Interviewer: The target is a DUF4214 domain-containing protein from an unclassified Caulobacter, possibly just one domain of it. The binder is an antibody Fv, numbered sequentially along each chain.

Target: MTAGDRFIQSAPLKARFRDAHERRAYQRALEVARRIVDDPSLLEKGRAFLDRFVKDDPRQRRGYALWIETLRLEPEQVVRLLIADDEQGAFLRETAPVFTTISPDMARQLTSRSA

Starting binder: VH: EVKLHQSGAELVNPGASVKISCKAPGYTFNFHMTEWVKQRPGHGLEWIGEILPNYGIKNYNEKFKDKATFTADTSSNTAYMQLSSLTSDDSAVYYCAKYQEGYWGQGTTVTVSS VL: DIELTQSPSSMYASLGERVTITCKASQDIGGLLNWFQQKPGKSPKTLIYHEDVLLDGVPSRFSGSGSGQDYSLIISSLEFEDMGIYYCLQHDGRTQTFGGGTKLELK

The two are predicted to dock like this:
Amino acid sequence: MTAGDRFIQSAPLKARFRDAHERRAYQRALEVARRIVDDPSLLEKGRAFLDRFVKDDPRQRRGYALWIETLRLEPEQVVRLLIADDEQGAFLRETAPVFTTISPDMARQLTSRSA
Amino acid sequence: EVKLHQSGAELVNPGASVKISCKAPGYTFNFHMTEWVKQRPGHGLEWIGEILPNYGIKNYNEKFKDKATFTADTSSNTAYMQLSSLTSDDSAVYYCAKYQEGYWGQGTTVTVSS
Amino acid sequence: DIELTQSPSSMYASLGERVTITCKASQDIGGLLNWFQQKPGKSPKTLIYHEDVLLDGVPSRFSGSGSGQDYSLIISSLEFEDMGIYYCLQHDGRTQTFGGGTKLELK
Repeated sequence: MTAGDRFIQSAPLKARFRDAHERRAYQRALEVARRIVDDPSLLEKGRAFLDRFVKDDPRQRRGYALWIETLRLEPEQVVRLLIADDEQGAFLRETAPVFTTISPDMARQLTSRSA
Repeated sequence: EVKLHQSGAELVNPGASVKISCKAPGYTFNFHMTEWVKQRPGHGLEWIGEILPNYGIKNYNEKFKDKATFTADTSSNTAYMQLSSLTSDDSAVYYCAKYQEGYWGQGTTVTVSS
Repeated sequence: DIELTQSPSSMYASLGERVTITCKASQDIGGLLNWFQQKPGKSPKTLIYHEDVLLDGVPSRFSGSGSGQDYSLIISSLEFEDMGIYYCLQHDGRTQTFGGGTKLELK
């Protein structure tokens, strides 16, 4: 059982969803958070994504302002915000940079969980 | 109105404590950090620290970690800063702010009597 | 702590003049720099965040530029209402730090 597994098992998680699409998006975010806890260097990939795609455009920086601020935080704090059941957490998930790739097989498994 | 509202001026004795409040508009209390800033008369601005209320995230300037304590009440959309063991060096105007939203409180003047 | 050296500490300028205020950081701060204006007796006001992102309602004559350690606030054509003290702030480090301020006065 990894540190990421323990983090997810103990975290206060979002339990209510409007539809299956929202649930799948949240399950993907949980997997991203779990992987970041297991390997905090994945945050560097998110920073690199922002540097590559938004660095030279103030209008794009305005759109990613919350993520720019969030990535100043410690890895554990970042993942707590990413999975939070509130308006800020939802906005962060909707606008997240790429931290890691979730395989089609893993994505299918996440959507089939019942427990 | 989208301004941060701070509690009123305080005149206090040395060694006392004060608690400054900062009420955010109802829609944005937990969005972006609430920053706390000190300005002594005739001086520039000095960062005290920041809080993100619902997440228990608090970051203090090391200079102020034994002076200031941040708390919040999410039901009233209010952040607090308590200043302890007051001395004349603590006499200043204190601001709360949310930089990226452009919100600054009106300031709270604390005067520590001699 | 990351130090910010703000220059000049004070200046006089004429209406319509292009004004440049600089802020130099002691290390690369990756554009995590804000600019504020403070008029006498008033709270600070955010002008720019993240180096060059202008707040809504701030006049377009204000702009920011820079990278790494070197940043500037530019007023393309000075107006009477622009008098006051300007501060930069870095928030890349664990402790945020303000520059010493630049007092801008009419010539």

What is the site like?

Designer: It is mostly helical, mixing nonpolar residues such as Leu66, Leu81 and Phe91 with charged ones such as Arg61, Glu69, Arg72 and Glu74. Every structure and binding change here is a computed prediction, not an observation.

Interviewer: We begin with heavy-chain F31L. Phe31 rests against target Leu66, Gln88 and Phe91. Does this candidate attach better than the starting design?

Designer: No, it is predicted to attach less well. Leucine keeps only the Gln88 contact, probably lacking the ring's reach across this patch.

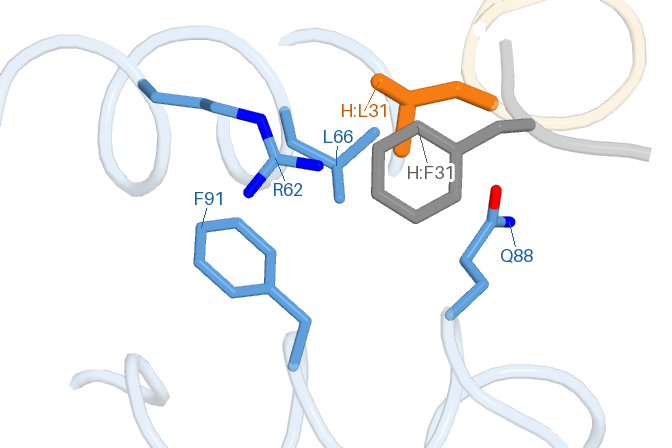
Heavy-chain F31L near target Leu66, Gln88 and Phe91, with the old side chain gray, the new one orange and target residues blue. The close-ups each come from a single predicted structure, whose polar contacts are dashed; the text goes by what most predictions agree on, which may be fewer bonds.

Interviewer: In heavy-chain Y55R, the tyrosine lies against target Leu81 and Ala84 and hydrogen-bonds to Asp86, Gln88 and, through backbone, Arg80. How does it fare?

Designer: Far worse in the prediction, with no reliable placement on the target. A flexible, charged arginine may suit the nonpolar surface poorly.

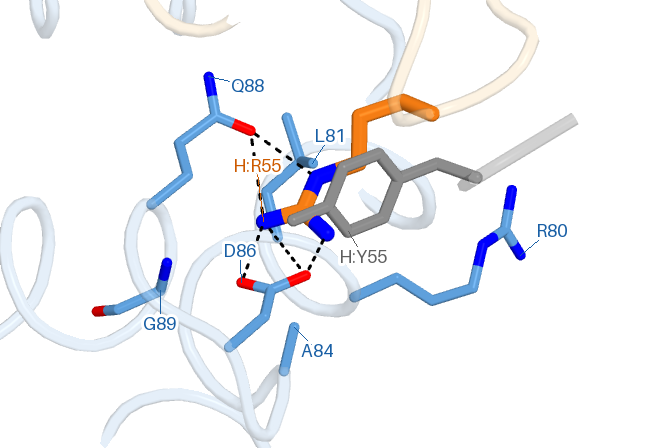
Heavy-chain Y55R with target Arg80, Leu81, Ala84, Asp86 and Gln88.

Interviewer: Take heavy-chain I57N with light-chain R94K. Ile57 touches target Leu73 and Gln77, while Arg94 forms a salt bridge with target Glu74. Is binding impaired?

Designer: Yes, predicted binding is severely impaired. The pose is too uncertain to read contacts from, and either edit could be responsible.

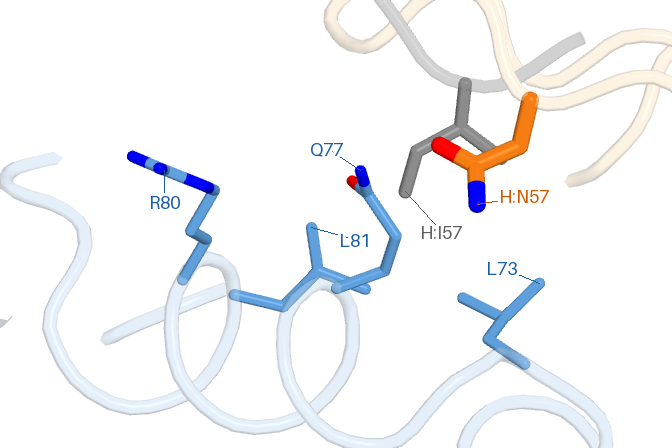
Heavy-chain I57N with target Leu73, Gln77 and Leu81.

Interviewer: How does binding shift with heavy-chain F31P and Y55S, replacing both of those aromatic rings?

Designer: Predicted binding hardly shifts, so we keep the starting design. Pro31 meets target Leu66 and Gln88, and Ser55 only grazes Leu81. The binder repositions, bringing heavy-chain Phe29 against target Glu87 and Gln88, which may compensate.

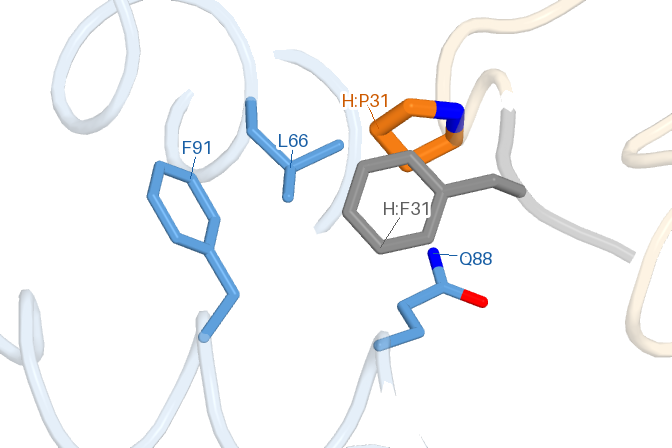
Heavy-chain F31P with target Leu66, Gln88 and Phe91.

Interviewer: Next are heavy-chain Y99F and light-chain D92K. Neither original residue touches the target consistently. Does the binder attach better?

Designer: Yes, it is expected to attach better, and both edits enter the best design so far. Phe99 still makes no lasting contact and Lys92 just brushes target Arg72, but heavy-chain His32 and Met33 gain hydrogen bonds to target Glu69. The effect seems indirect, and I can't credit either edit alone.

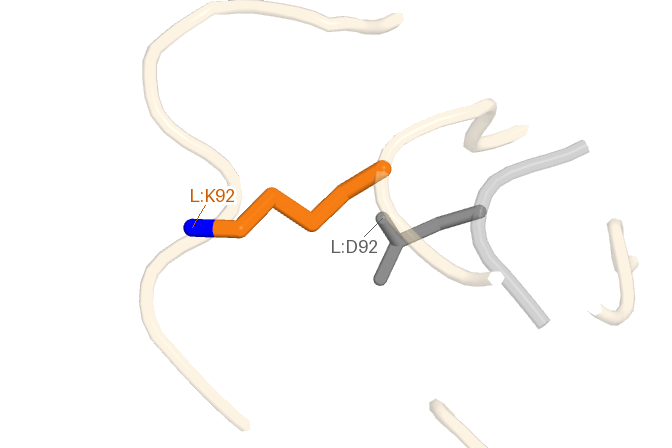
Light-chain D92K, with no target residue close enough to draw.

Interviewer: Light-chain His91 now only skims target Ile68 and Arg72. How does H91G fare against the best design so far?

Designer: Much worse, with no dependable pose predicted. Such light contacts don't explain that. Perhaps the histidine supports its loop in this particular design.

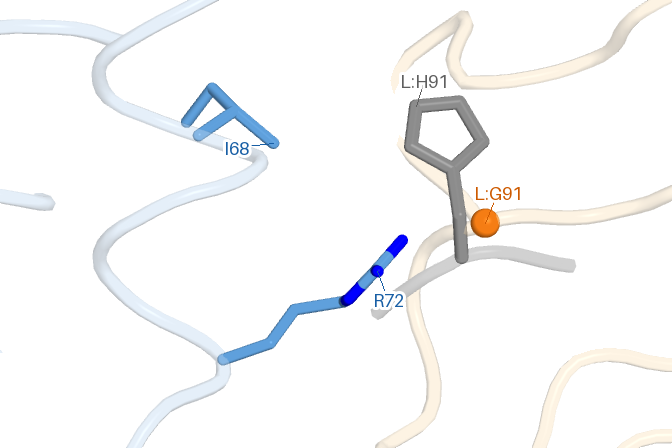
Light-chain H91G with target Ile68 and Arg72.

Interviewer: Consider heavy-chain F31T with light-chain R94N. Phe31 covers target Leu66, Glu87, Gln88 and Phe91, and Arg94 holds target Glu74 and the Arg72 backbone. Does this impair binding?

Designer: Yes, heavily, according to the prediction, and the pose becomes uncertain. Losing a broad ring and a positive charge could each contribute.

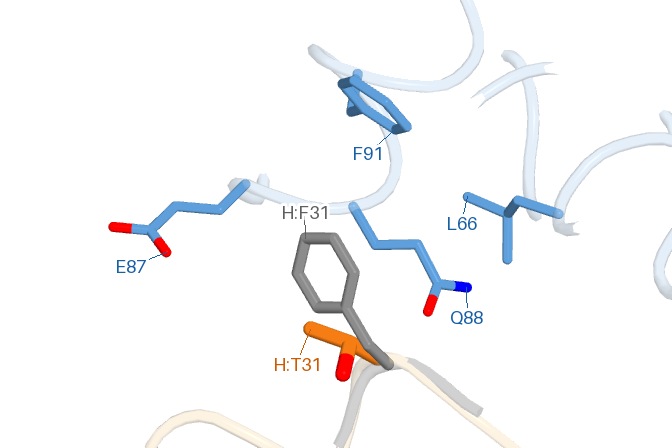
Heavy-chain F31T with target Leu66, Glu87, Gln88 and Phe91.

Interviewer: What about light-chain L32M and G93E? Leu32 sits against target Ile68, and Gly93 lightly touches target Arg72. Does binding shift?

Designer: It shifts downward in the model. Met32 meets target Arg47 instead, and Glu93 forms no salt bridge with Arg72. Light-chain Asp52 also loses its bridge to target Arg61, so the rearrangement may cost more than it gains.

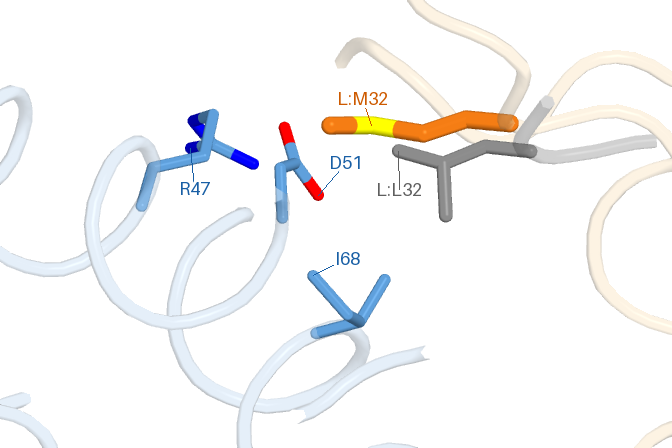
Light-chain L32M with target Arg47, Asp51 and Ile68.

Interviewer: Light-chain D52L and H91A replace that Arg61 partner and the histidine beside target Ile68 and Arg72. Does the candidate attach better?

Designer: No, the prediction has it attaching less well. Leu52 finds no stable partner, and Ala91 scarcely reaches Arg72. Light-chain Lys92 also approaches target Arg47, so repulsion may add to the lost salt bridge.

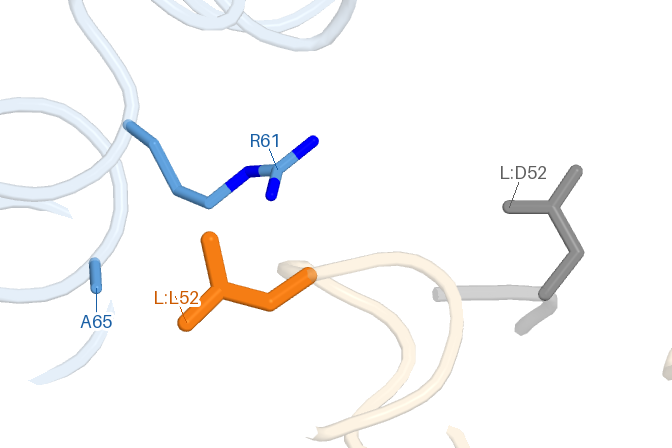
Light-chain D52L with target Arg61 and Ala65, the old binder laid onto the new pose.

Interviewer: How does light-chain D52Q fare together with Q96D? Asp52 pairs with target Arg61, and Gln96 leans on target Arg72.

Designer: Far worse by prediction, and without a trustworthy pose. An aspartate near arginine sounds attractive, but it is shorter than glutamine, and the other edit removes a charge pair. Their effects can't be separated.

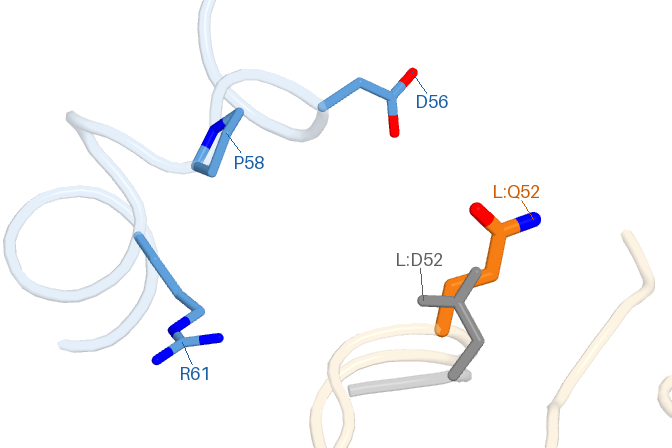
Light-chain D52Q with target Asp56, Pro58 and Arg61.

Interviewer: Heavy-chain His32 contacts target Leu66 and hydrogen-bonds to target Glu69. Does H32F impair binding?

Designer: No, it improves predicted binding and is carried forward. Phe32 lies across target Ala65, Leu66 and Glu69. Covering more of this helix with a nonpolar ring apparently outweighs the lost hydrogen bond.

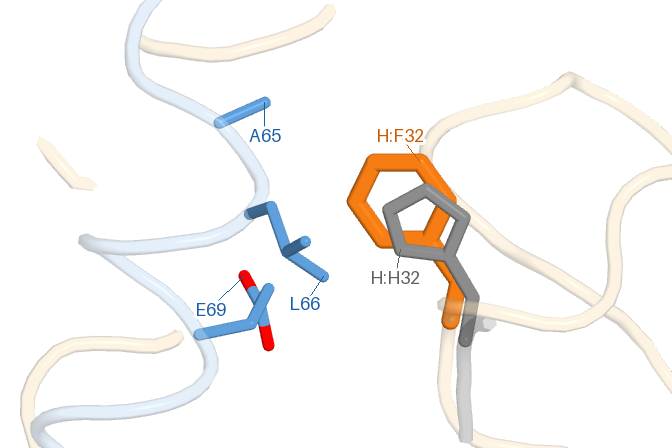
Heavy-chain H32F with target Ala65, Leu66 and Glu69.

Interviewer: Now heavy-chain L52F with light-chain R94K. Leu52 grazes target Leu81 and Gln88, while Arg94 grips target Glu74 and the Arg72 backbone. Which way does binding shift?

Designer: Steeply downward in the model. Phe52 settles against target Leu73, Leu81 and Gln88. Lys94 keeps the salt bridge but loses the backbone hydrogen bond and the packing on Glu74. Charge alone may be insufficient there, though the bulkier Phe52 could also be responsible.

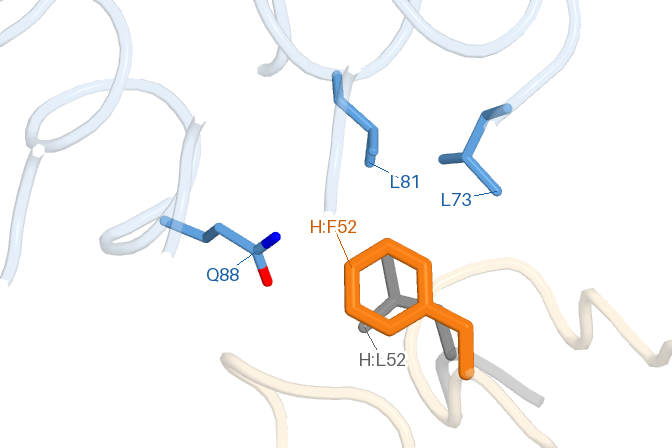
Heavy-chain L52F with target Leu73, Leu81 and Gln88.

Interviewer: With light-chain D52R and H91Y, does it attach better? Asp52 bridges to target Arg61, and His91 currently hydrogen-bonds to target Glu69.

Designer: No, about as before in the prediction, so neither is kept. Arg52 pairs with target Asp56 but sits near the like-charged Lys55. Tyr91 trades the hydrogen bond for packing against target Ile68 and Arg72. Gains and losses plausibly cancel.

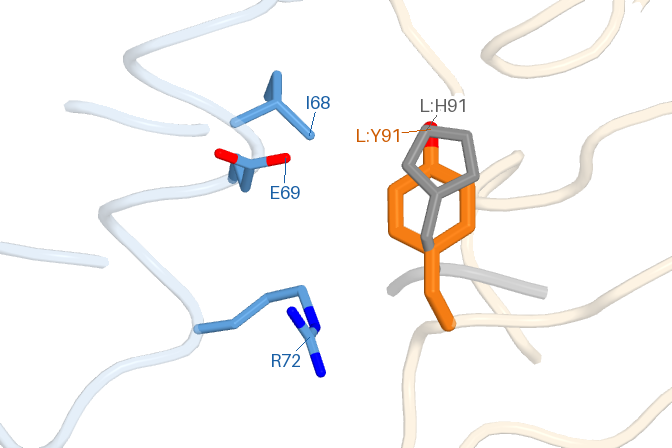
Light-chain H91Y with target Ile68, Glu69 and Arg72.

Interviewer: How does light-chain R94Y fare alone, replacing the arginine at target Glu74 and Arg72?

Designer: Its predicted binding is far worse. Tyrosine keeps no steady hold on the target, and new light-chain contacts elsewhere don't make up for it. This single edit suggests that arginine's charge and hydrogen bonding together anchor this spot.

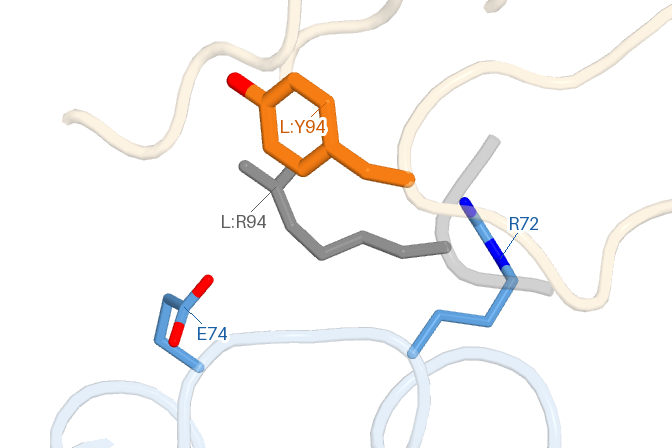
Light-chain R94Y with target Arg72 and Glu74.

Interviewer: Light-chain L32N comes with H91G. Leu32 just brushes target Ile68, and His91 bonds to target Glu69. Is binding impaired?

Designer: No, predicted binding improves, and both join the best design so far. Asn32 hydrogen-bonds to target Arg47, while Gly91 only skims Arg72. Light-chain His50 gains bonds to target Arg47 and Lys55. H91G alone did badly earlier, so its effect seems to depend on context, perhaps Asn32 or the intervening heavy-chain H32F.

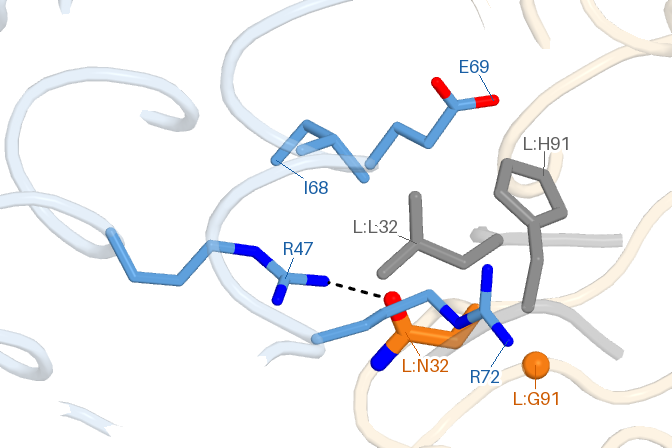
Light-chain L32N and H91G with target Arg47, Ile68, Glu69 and Arg72.

Interviewer: Does binding shift with heavy-chain L52N and Y55F? Leu52 lightly touches target Leu73, Leu81 and Gln88. Tyr55 covers target Leu81, Ala84, Asp86 and Gln88, hydrogen-bonding to Asp86.

Designer: The computed shift is downward. Asn52 still makes only glancing contact. Phe55 lies against target Arg80, Leu81 and Ala84 but has no hydroxyl for Asp86. That may matter, as may heavy-chain Phe31 losing target Leu66.

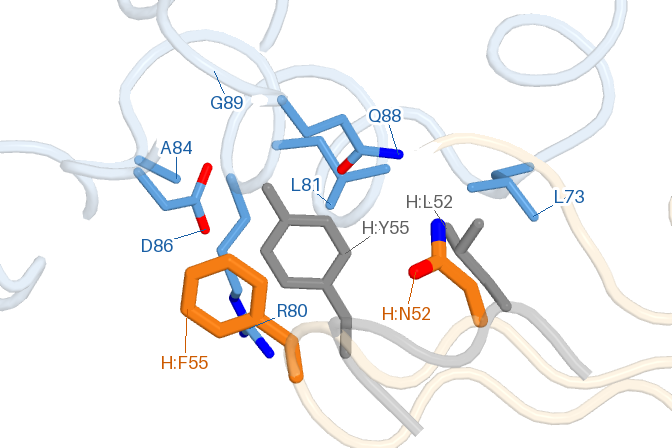
Heavy-chain Y55F and L52N with target Leu73, Leu81, Ala84, Asp86 and Gln88.

Interviewer: Does heavy-chain F31I with light-chain E51H attach better? Phe31 spans target Leu66, Glu87, Gln88 and Phe91, and Glu51 forms a salt bridge with target Lys55.

Designer: No, it is modelled as attaching less well. Ile31 keeps those contacts except Phe91, and His51 has no consistent partner. Either the shorter reach or the missing charge could explain it.

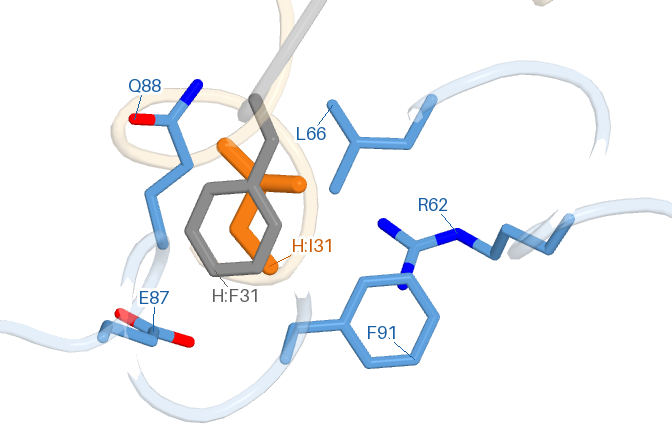
Heavy-chain F31I with target Leu66, Glu87, Gln88 and Phe91.

Interviewer: Light-chain Gly93 makes a backbone hydrogen bond with target Arg72. How does G93I fare?

Designer: It is predicted to fare worse. Ile93 loses that bond and hardly touches Arg72. A branched side chain may restrict a backbone shape that glycine allows.

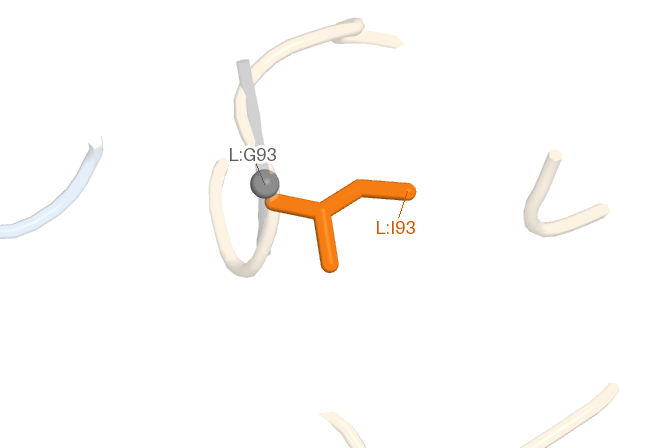
Light-chain G93I, with no target residue near enough to draw.

Interviewer: Which design comes out best overall?

Designer: The one carrying heavy-chain H32F and Y99F with light-chain L32N, H91G and D92K. It is predicted to bind far better than the start, with a confidently modelled interface.

Its sequence is: VH: EVKLHQSGAELVNPGASVKISCKAPGYTFNFFMTEWVKQRPGHGLEWIGEILPNYGIKNYNEKFKDKATFTADTSSNTAYMQLSSLTSDDSAVYYCAKFQEGYWGQGTTVTVSS VL: DIELTQSPSSMYASLGERVTITCKASQDIGGNLNWFQQKPGKSPKTLIYHEDVLLDGVPSRFSGSGSGQDYSLIISSLEFEDMGIYYCLQGKGRTQTFGGGTKLELK

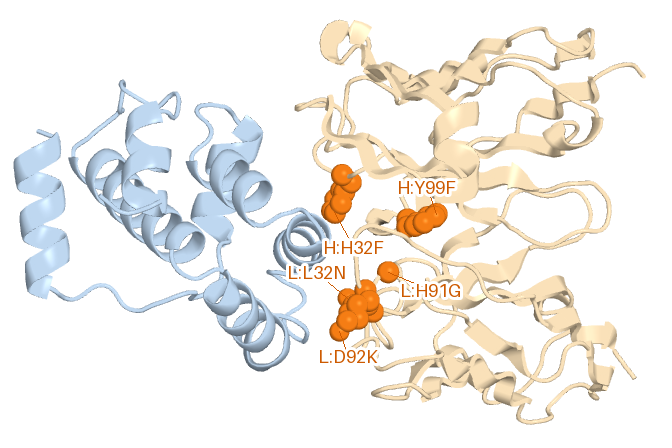
The whole final complex, with the target pale blue, the binder pale orange and side chains that differ from the start as orange spheres.

Interviewer: So what does this target want from a binder?

Designer: On the heavy chain, the predictions favor aromatic rings: Phe31 over target Leu66 and Phe91, Phe32 along target Ala65 to Glu69, and Tyr55 against target Leu81 with its hydroxyl at Asp86. Heavy-chain Ile57 covers target Leu73, and heavy-chain Glu50 pairs with target Arg72.

On the light chain they favor polar partners: Arg94 for target Glu74 and the Arg72 backbone, a flexible Gly93 beside it, Asn32 and His50 for target Arg47, and acidic residues at 51 and 52 facing target Lys55.

They argue against replacing light-chain Arg94, adding bulk at light-chain 93, or putting arginine at heavy-chain 55. Smaller residues at heavy-chain 31 also do poorly, except for proline paired with Ser55 in a shifted pose. Glycine at light-chain 91 is favored only in the later design, alongside Asn32, so that pair is best kept together.